# A minibinder for the proteasome lid subunit RPN8/RPN11

The surface this binder covers is a largely nonpolar helical face and a neighboring proline-rich loop on the proteasome lid subunit RPN8/RPN11 from Paenibacillus. The binder has 65 residues and three helices. Every structure and outcome here comes from a prediction model, and none is a laboratory measurement.

Target: MTQDDGSLTYTLSANAYTELLARCRSELPNEACGLLIGSNTNHAIIDGVLPIKNVHPNPRSAFAFEPAAWISAMYQLQVNKQHLVGYYHSHPRSIPIPSTSDSAGSPPQAGAITLIVSFFTHEPVIRAYWKPSDEWLPVELCIEHVQPDNKQAD

Starting binder: MEKEQVLRFIELLKEIGEFLENGNEKFRKAVEEFEKELDKNPDIDEEDMDSLLEEFVEKILSILR

Folding the sequences together gives this model.
Amino acid sequence: MTQDDGSLTYTLSANAYTELLARCRSELPNEACGLLIGSNTNHAIIDGVLPIKNVHPNPRSAFAFEPAAWISAMYQLQVNKQHLVGYYHSHPRSIPIPSTSDSAGSPPQAGAITLIVSFFTHEPVIRAYWKPSDEWLPVELCIEHVQPDNKQAD
Amino acid sequence: MEKEQVLRFIELLKEIGEFLENGNEKFRKAVEEFEKELDKNPDIDEEDMDSLLEEFVEKILSILR
């Protein structure tokens, strides 16, 4: 188990990066949200994405996990021997910085990180955060490129 | 599924239950009852645990619909 304070680097695999962007784009102009998962013994590696339906009444600017889908996804992690690395949501029109709505709508995070995927710029920007208590702390994120080496490393 | 893994899952469900905006009392009660049922069966094997867990998950998903 690696340290996961602000000095730890998390890695978003090339496949997870591609899936994350695709899922977030498909929900525009609404916020997308879901789980970041890993199957690696290094719990700082994100190699999977589990989308969860956003049921917030104002989905263009906020998110809320659909409760049954959230529970079903958490159960799926147990069955598949995967672990929760963190959560994600998207900002269709705003910068990749947590909002007041994000603070109120984010589940308690015992070691989980949050990725925000922003479409404010033409090229989306992904930022990672950790909220161990009442403040969002930036987390270093390494995004593996879609180069063949990352896929063939399996 | 090993009992330790199921107990960790129960703790996650408790955290989710506290977070749910509607304060779903049936959900919270079902999780607590399942935890008590596990305490009464300390020697349960993994196959029986898998069956029990599957039935429990179906119950809580039905509550959340």

The binder's first helix runs along the target's helical face, from Q78 past M74, I71 and W70, and reaches the target loop at G105 to P108. Its second helix touches target I71, and its third covers target P67, A68, I71, S72 and Y75. Each variant makes substitutions in the incumbent, the best binder so far, and is compared with it.

Variant 1. What do F9W, F19Y and L64M do to the starting design? Prediction: They strongly destabilize the complex, and the incumbent stays. All three keep their target partners, and Y19 adds a hydrogen bond to the backbone of target G105, while binder L13 loses target I71. The larger aromatics may fit less well, but the contacts do little to explain so large a drop.

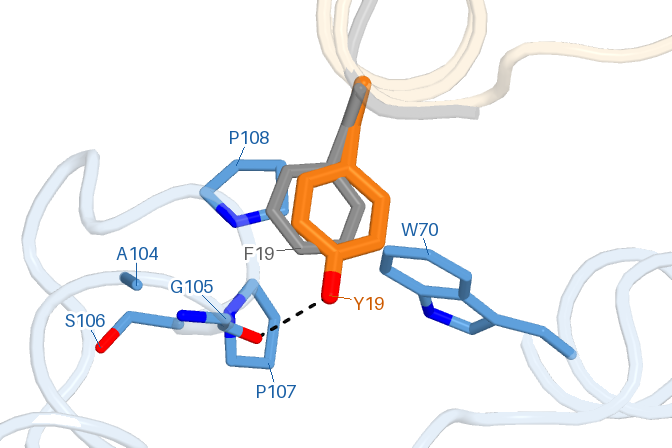
F19Y beside target W70 and A104 to P108, with the old side chain gray, the new one orange and target residues blue. These views use one predicted model apiece and draw its polar contacts as dashes; the description keeps to bonds found in a majority of the models.

Variant 2. How does the binder fare with M1Q and L13W? Prediction: It ranks far lower. At the binder's N-terminus, M1 lies against target Q78 and V79, whereas polar Q1 finds no lasting partner. In helix 1, W13 only grazes target I71, which leucine packs against, so the bulky ring may not fit. Binder Q5 also loses both hydrogen bonds to target Q78.

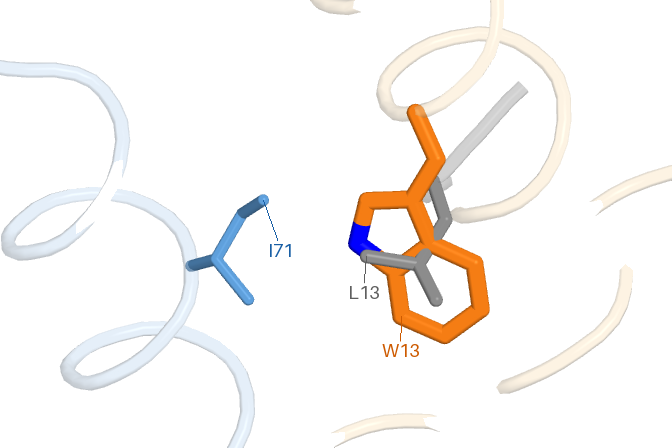
L13W beside target I71.

Variant 3. What follows from the larger side chains of F19W and L53F? Prediction: The variant is much less likely to bind, by the model. W19 keeps target W70 and the loop, and F53 keeps target Y75. Elsewhere, binder M1 loses target V79, L64 loses target I71, and Q5 loses its backbone hydrogen bond to target Q78. The added bulk may shift the binder's seating.

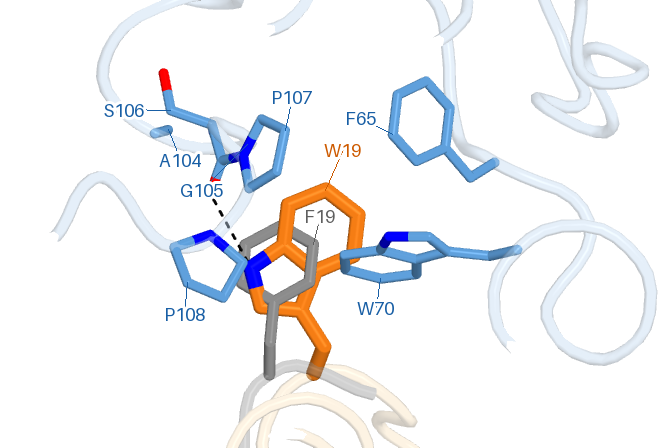
F19W with target F65, W70 and A104 to P108.

Variant 4. What is the effect of R28K and L61I? Prediction: The variant comes out ahead and becomes the incumbent, carrying both substitutions forward. Position 28, in helix 2, has no steady target contact with either side chain. In helix 3, L61 meets target A68, I71 and S72, while branched I61 keeps only S72. The contacts do not explain the gain, and neither substitution is tested alone.

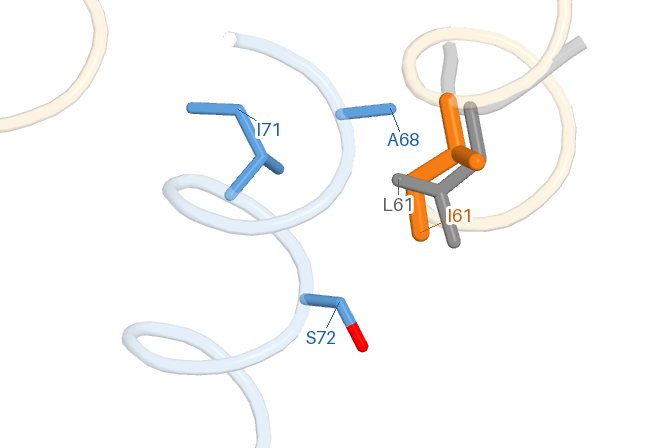
L61I beside target A68, I71 and S72.

Variant 5. How do Q5K, E15G and F19L affect helix 1? Prediction: The variant ranks lower. K5 loses the hydrogen bonds to target Q78, G15 scarcely reaches target P108, and L19 keeps target W70 but lets go of the loop. Binder F9 and L64 also lose target Q78 and I71, respectively. Aromatic rings pack well against proline, which may be what leucine cannot reproduce.

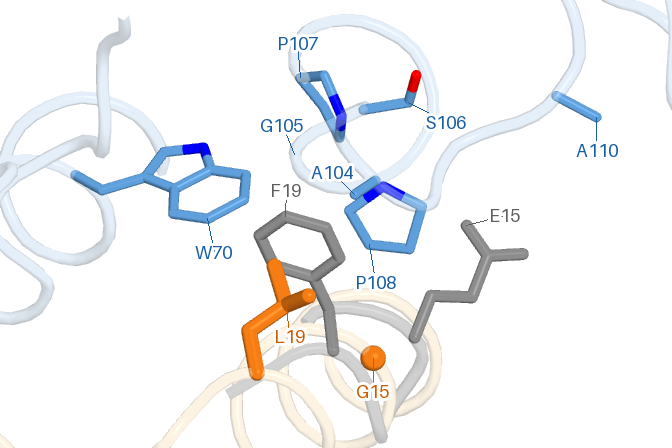
F19L and E15G with target W70, A104 to P108 and A110.

Variant 6. Where do E15L, F19M and R65S leave the design? Prediction: It comes out behind. L15 preserves the contact with target P108, but M19 holds only target W70, and terminal S65 gives up a faint contact with target A68. Binder F9 and L64 lose the same partners as in variant 5, and Q5 loses its backbone hydrogen bond. Losing the ring at 19 is again a plausible cause.

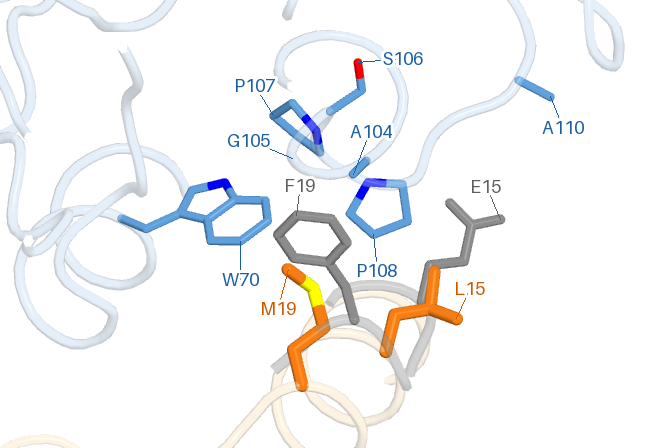
F19M and E15L with target W70, A104 to P108 and A110.

Variant 7. What happens when F19M is paired with F27V? Prediction: The pair greatly destabilizes the complex. This time M19 reaches target W70, P107 and P108, though not G105 or S106. In helix 2, the short V27 loses the contact that phenylalanine makes with target I71. Removing two rings probably thins the nonpolar packing.

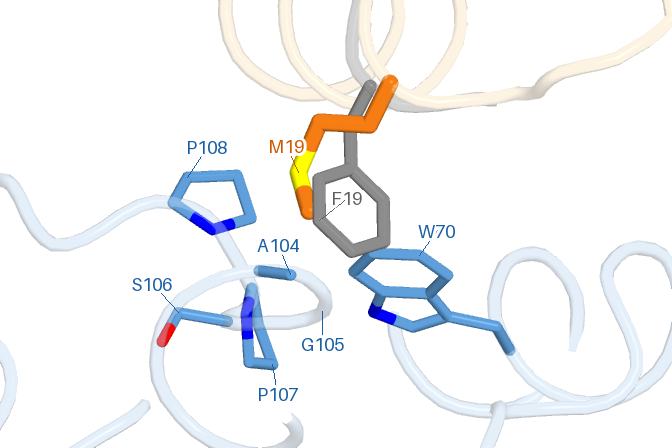
F19M with target W70 and A104 to P108.

Variant 8. How does phenylalanine at three positions, M1F, L13F and L64F, compare? Prediction: The variant falls far behind. F1 and F13 keep their partners, while F64 holds target P67 and I71 but loses A68. Binder I16 loses target I71, and Q5 loses both hydrogen bonds. Rigid rings may crowd sites that accommodate more flexible side chains.

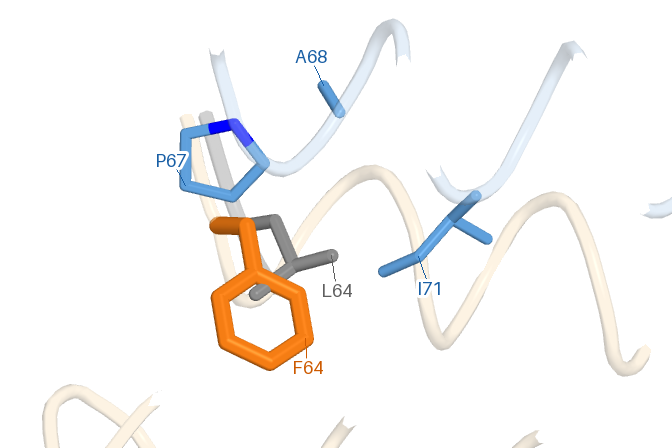
L64F beside target P67, A68 and I71.

Variant 9. What comes of removing two negative charges with D45S and E54K? Prediction: The ranking is about the same, and the incumbent stays. Position 45 sits in a binder loop with no steady target contact, and position 54, in helix 3, only brushes target Y75 before and after. Charge at these peripheral sites appears to matter little.

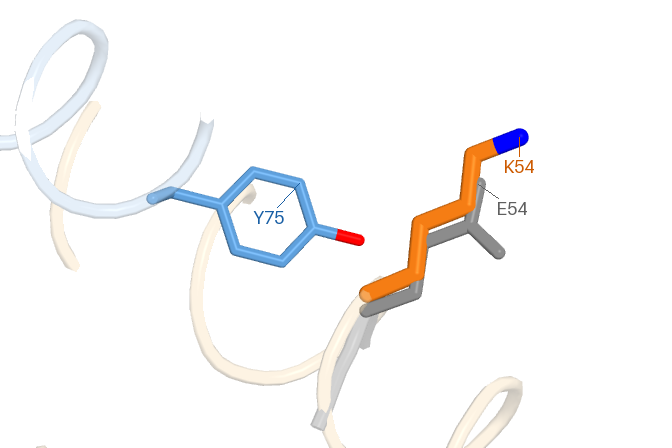
E54K beside target Y75.

Variant 10. What do the polar replacements F27E and V57T do? Prediction: They make binding much less likely, by the model. E27 loses target I71 and puts a charge where a nonpolar ring sits in the incumbent. T57 still meets target Y75, but with a hydroxyl in place of a methyl. Burying polar groups without partners is costly, which could apply at either site.

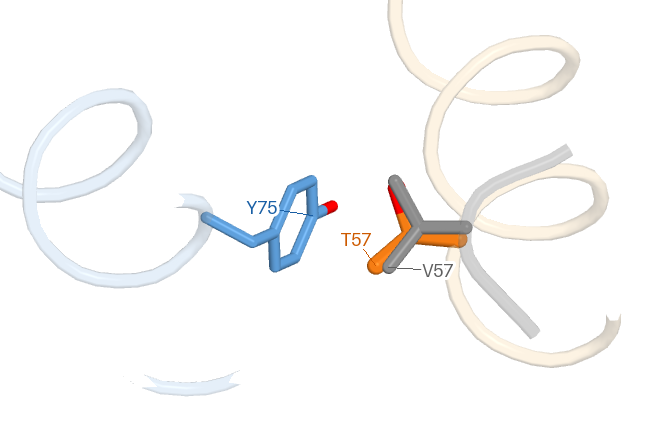
V57T beside target Y75.

Variant 11. How does F9W fare alongside E15V and E54Q? Prediction: The variant ranks far lower. W9 adds target I71 to M74, Y75 and Q78, while positions 15 and 54 keep their contacts. Binder Q5, one helical turn from W9, loses both hydrogen bonds to target Q78. Both variants with W9 do poorly, suggesting that the larger ring fits badly despite its reach.

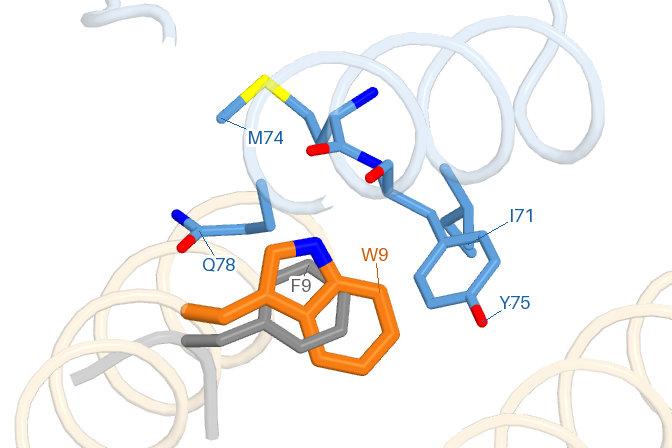
F9W with target I71, M74, Y75 and Q78.

Variant 12. What results from the shorter side chains of Q5N, E15T and I60V? Prediction: The complex is strongly destabilized. N5, one methylene shorter than glutamine, loses the hydrogen bonds to target Q78. T15 still meets target P108, and V60 still meets target I71. Looser packing and the lower helix propensity of the new residues may add to the cost.

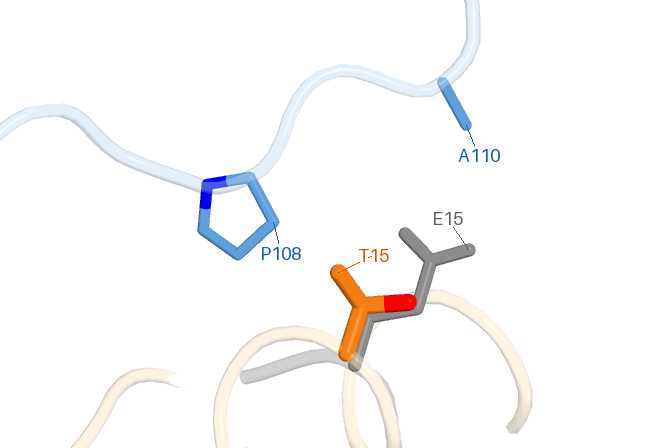
E15T beside target P108 and A110.

Variant 13. How does helix 3 respond to L53I and I61D? Prediction: The variant comes out far behind. I53 stays on target Y75, but D61 loses target S72 and only grazes A68. Binder M1 gains target Y75, while Q5 loses a hydrogen bond to target Q78. A carboxylate beside this mostly nonpolar patch is the likelier culprit, though it is not isolated.

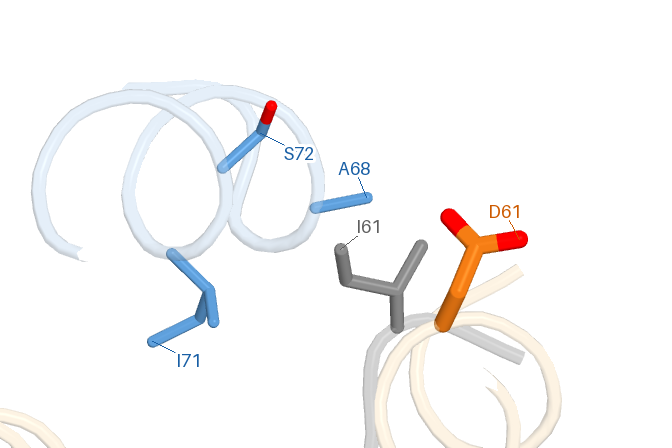
I61D beside target A68, I71 and S72.

Variant 14. What about E54Q with the C-terminal substitutions L64Q and R65I? Prediction: The model finds binding far less likely. Q54 still just brushes target Y75. Polar Q64 gives up target P67, A68 and I71, and binder I16 loses I71 too. I65 picks up target P67, which apparently cannot replace leucine's cover of the whole patch.

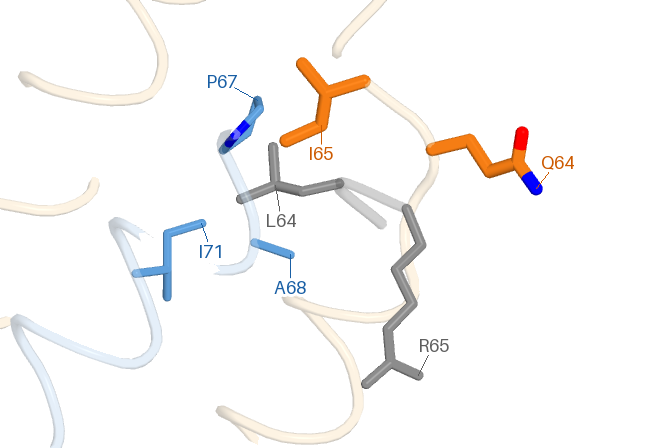
L64Q and R65I with target P67, A68 and I71.

Variant 15. What is the outcome of F9Q with E54R? Prediction: The design ranks much lower. Q9 keeps target Q78 but leaves M74 and Y75, binder Q5 loses its hydrogen bonds, and L13 loses target I71. R54 remains at the fringe of target Y75. Since position 54 tolerates lysine in variant 9, the missing ring at 9 is the more probable cause.

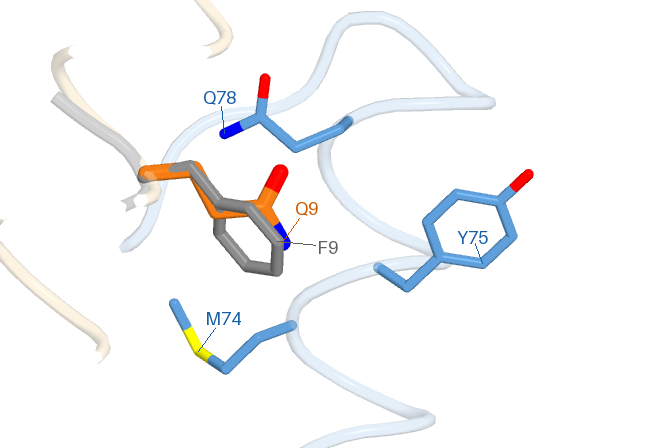
F9Q with target M74, Y75 and Q78.

Variant 16. How do L12I, F27Y and E54K compare with the incumbent? Prediction: Together they stabilize the complex, and all three are carried into a new incumbent. I12 keeps target M74, Y27 keeps target I71 with its ring, and K54 still just brushes target Y75. Unchanged partners leave the gain unexplained. E54K is part of the neutral variant 9, which points tentatively to position 12 or 27.

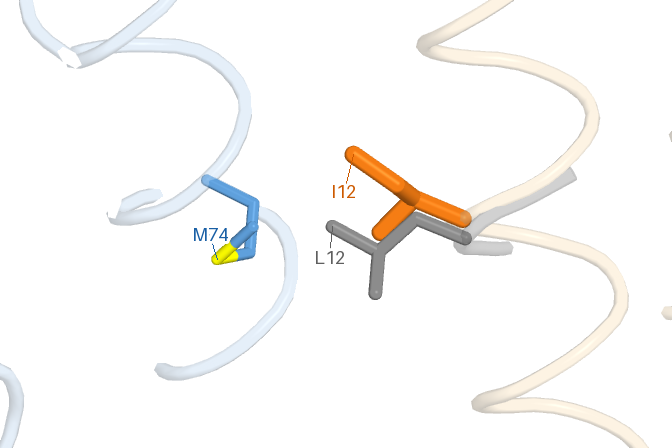
L12I beside target M74.

Variant 17. What do Q5E, I16Y and E35D change? Prediction: The variant comes out about level, and the incumbent stays. E5 trades the hydrogen bonds to target Q78 for a salt bridge with target K81. Y16 adds target P67 and P107 to W70 and I71, but binder F19 loses target W70 and G105, and L13 loses target I71. Position 35 has no steady target contact. Gains and losses may cancel.

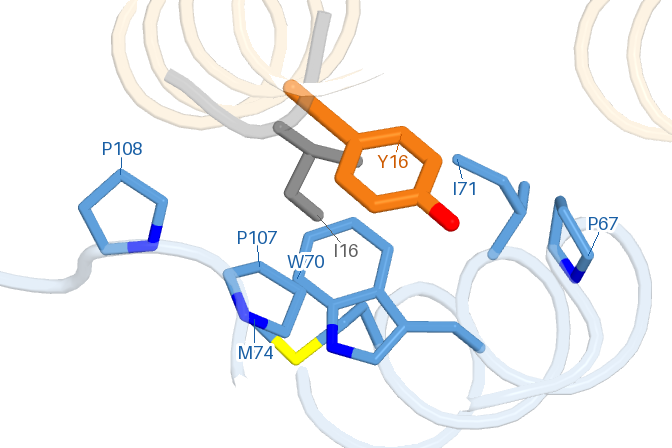
I16Y with target P67, W70, I71, M74, P107 and P108.

Variant 18. How does I16Y fare with E4S and K59E? Prediction: The rank hardly moves, and the incumbent stays. Positions 4 and 59 make no steady target contact. Y16 gains the same two prolines, and binder L13 and F19 lose the same partners, although F19 picks up target A104 and M1 picks up target V79. Tyrosine seems to take over its neighbors' packing without net benefit.

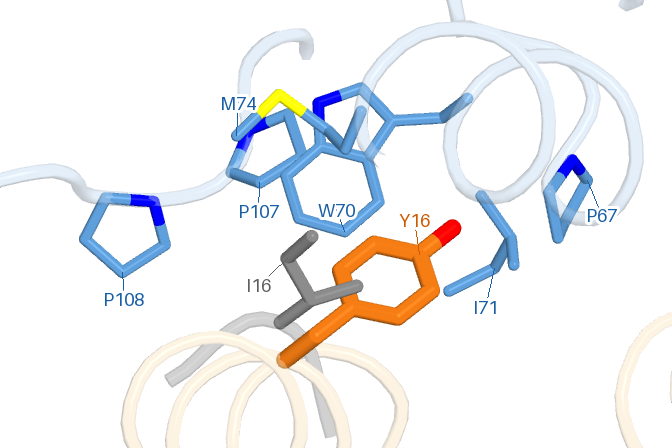
I16Y with target P67, W70, I71, M74, P107 and P108.

The best design is variant 16, which carries L12I, F27Y, R28K, E54K and L61I. It ranks higher than the start, and its interface is predicted with confidence. In this structure I61 touches target I71 as well as S72.

Final binder: MEKEQVLRFIEILKEIGEFLENGNEKYKKAVEEFEKELDKNPDIDEEDMDSLLKEFVEKIISILR

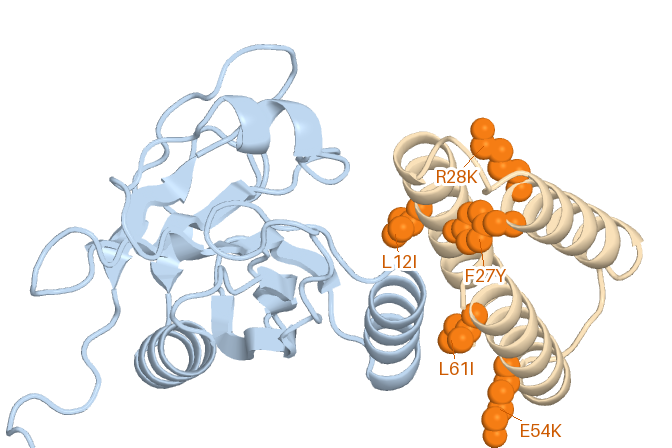
The final complex, with the target pale blue, the binder pale orange and side chains that differ from the start as orange spheres.

The predictions favor closely fitted nonpolar packing on this target, though the case for any single position is an inference from combined substitutions. Phenylalanine is favored at binder position 9, against target M74, Y75 and Q78, and at 19, against target W70 and the loop. Every variant replacing either ranks lower. Around target I71, the favored set is L13, I16 (or tyrosine), an aromatic ring at 27, and aliphatic I60, I61 and L64. Binder I12 covers target M74, and L53 and V57 cover target Y75. Glutamine at 5 supplies hydrogen bonds to target Q78, with glutamate reaching target K81 as a possible alternative.

The predictions argue against bulkier rings at 9, 13, 19 and 64, and against polar or charged replacements for the nonpolar residues at 9, 27, 57, 61 and 64. Peripheral positions such as 4, 35, 45, 54 and 59 appear tolerant. Extra contacts alone do not earn a higher rank, and the variants that come out ahead preserve the size and nonpolar character of the packing side chains.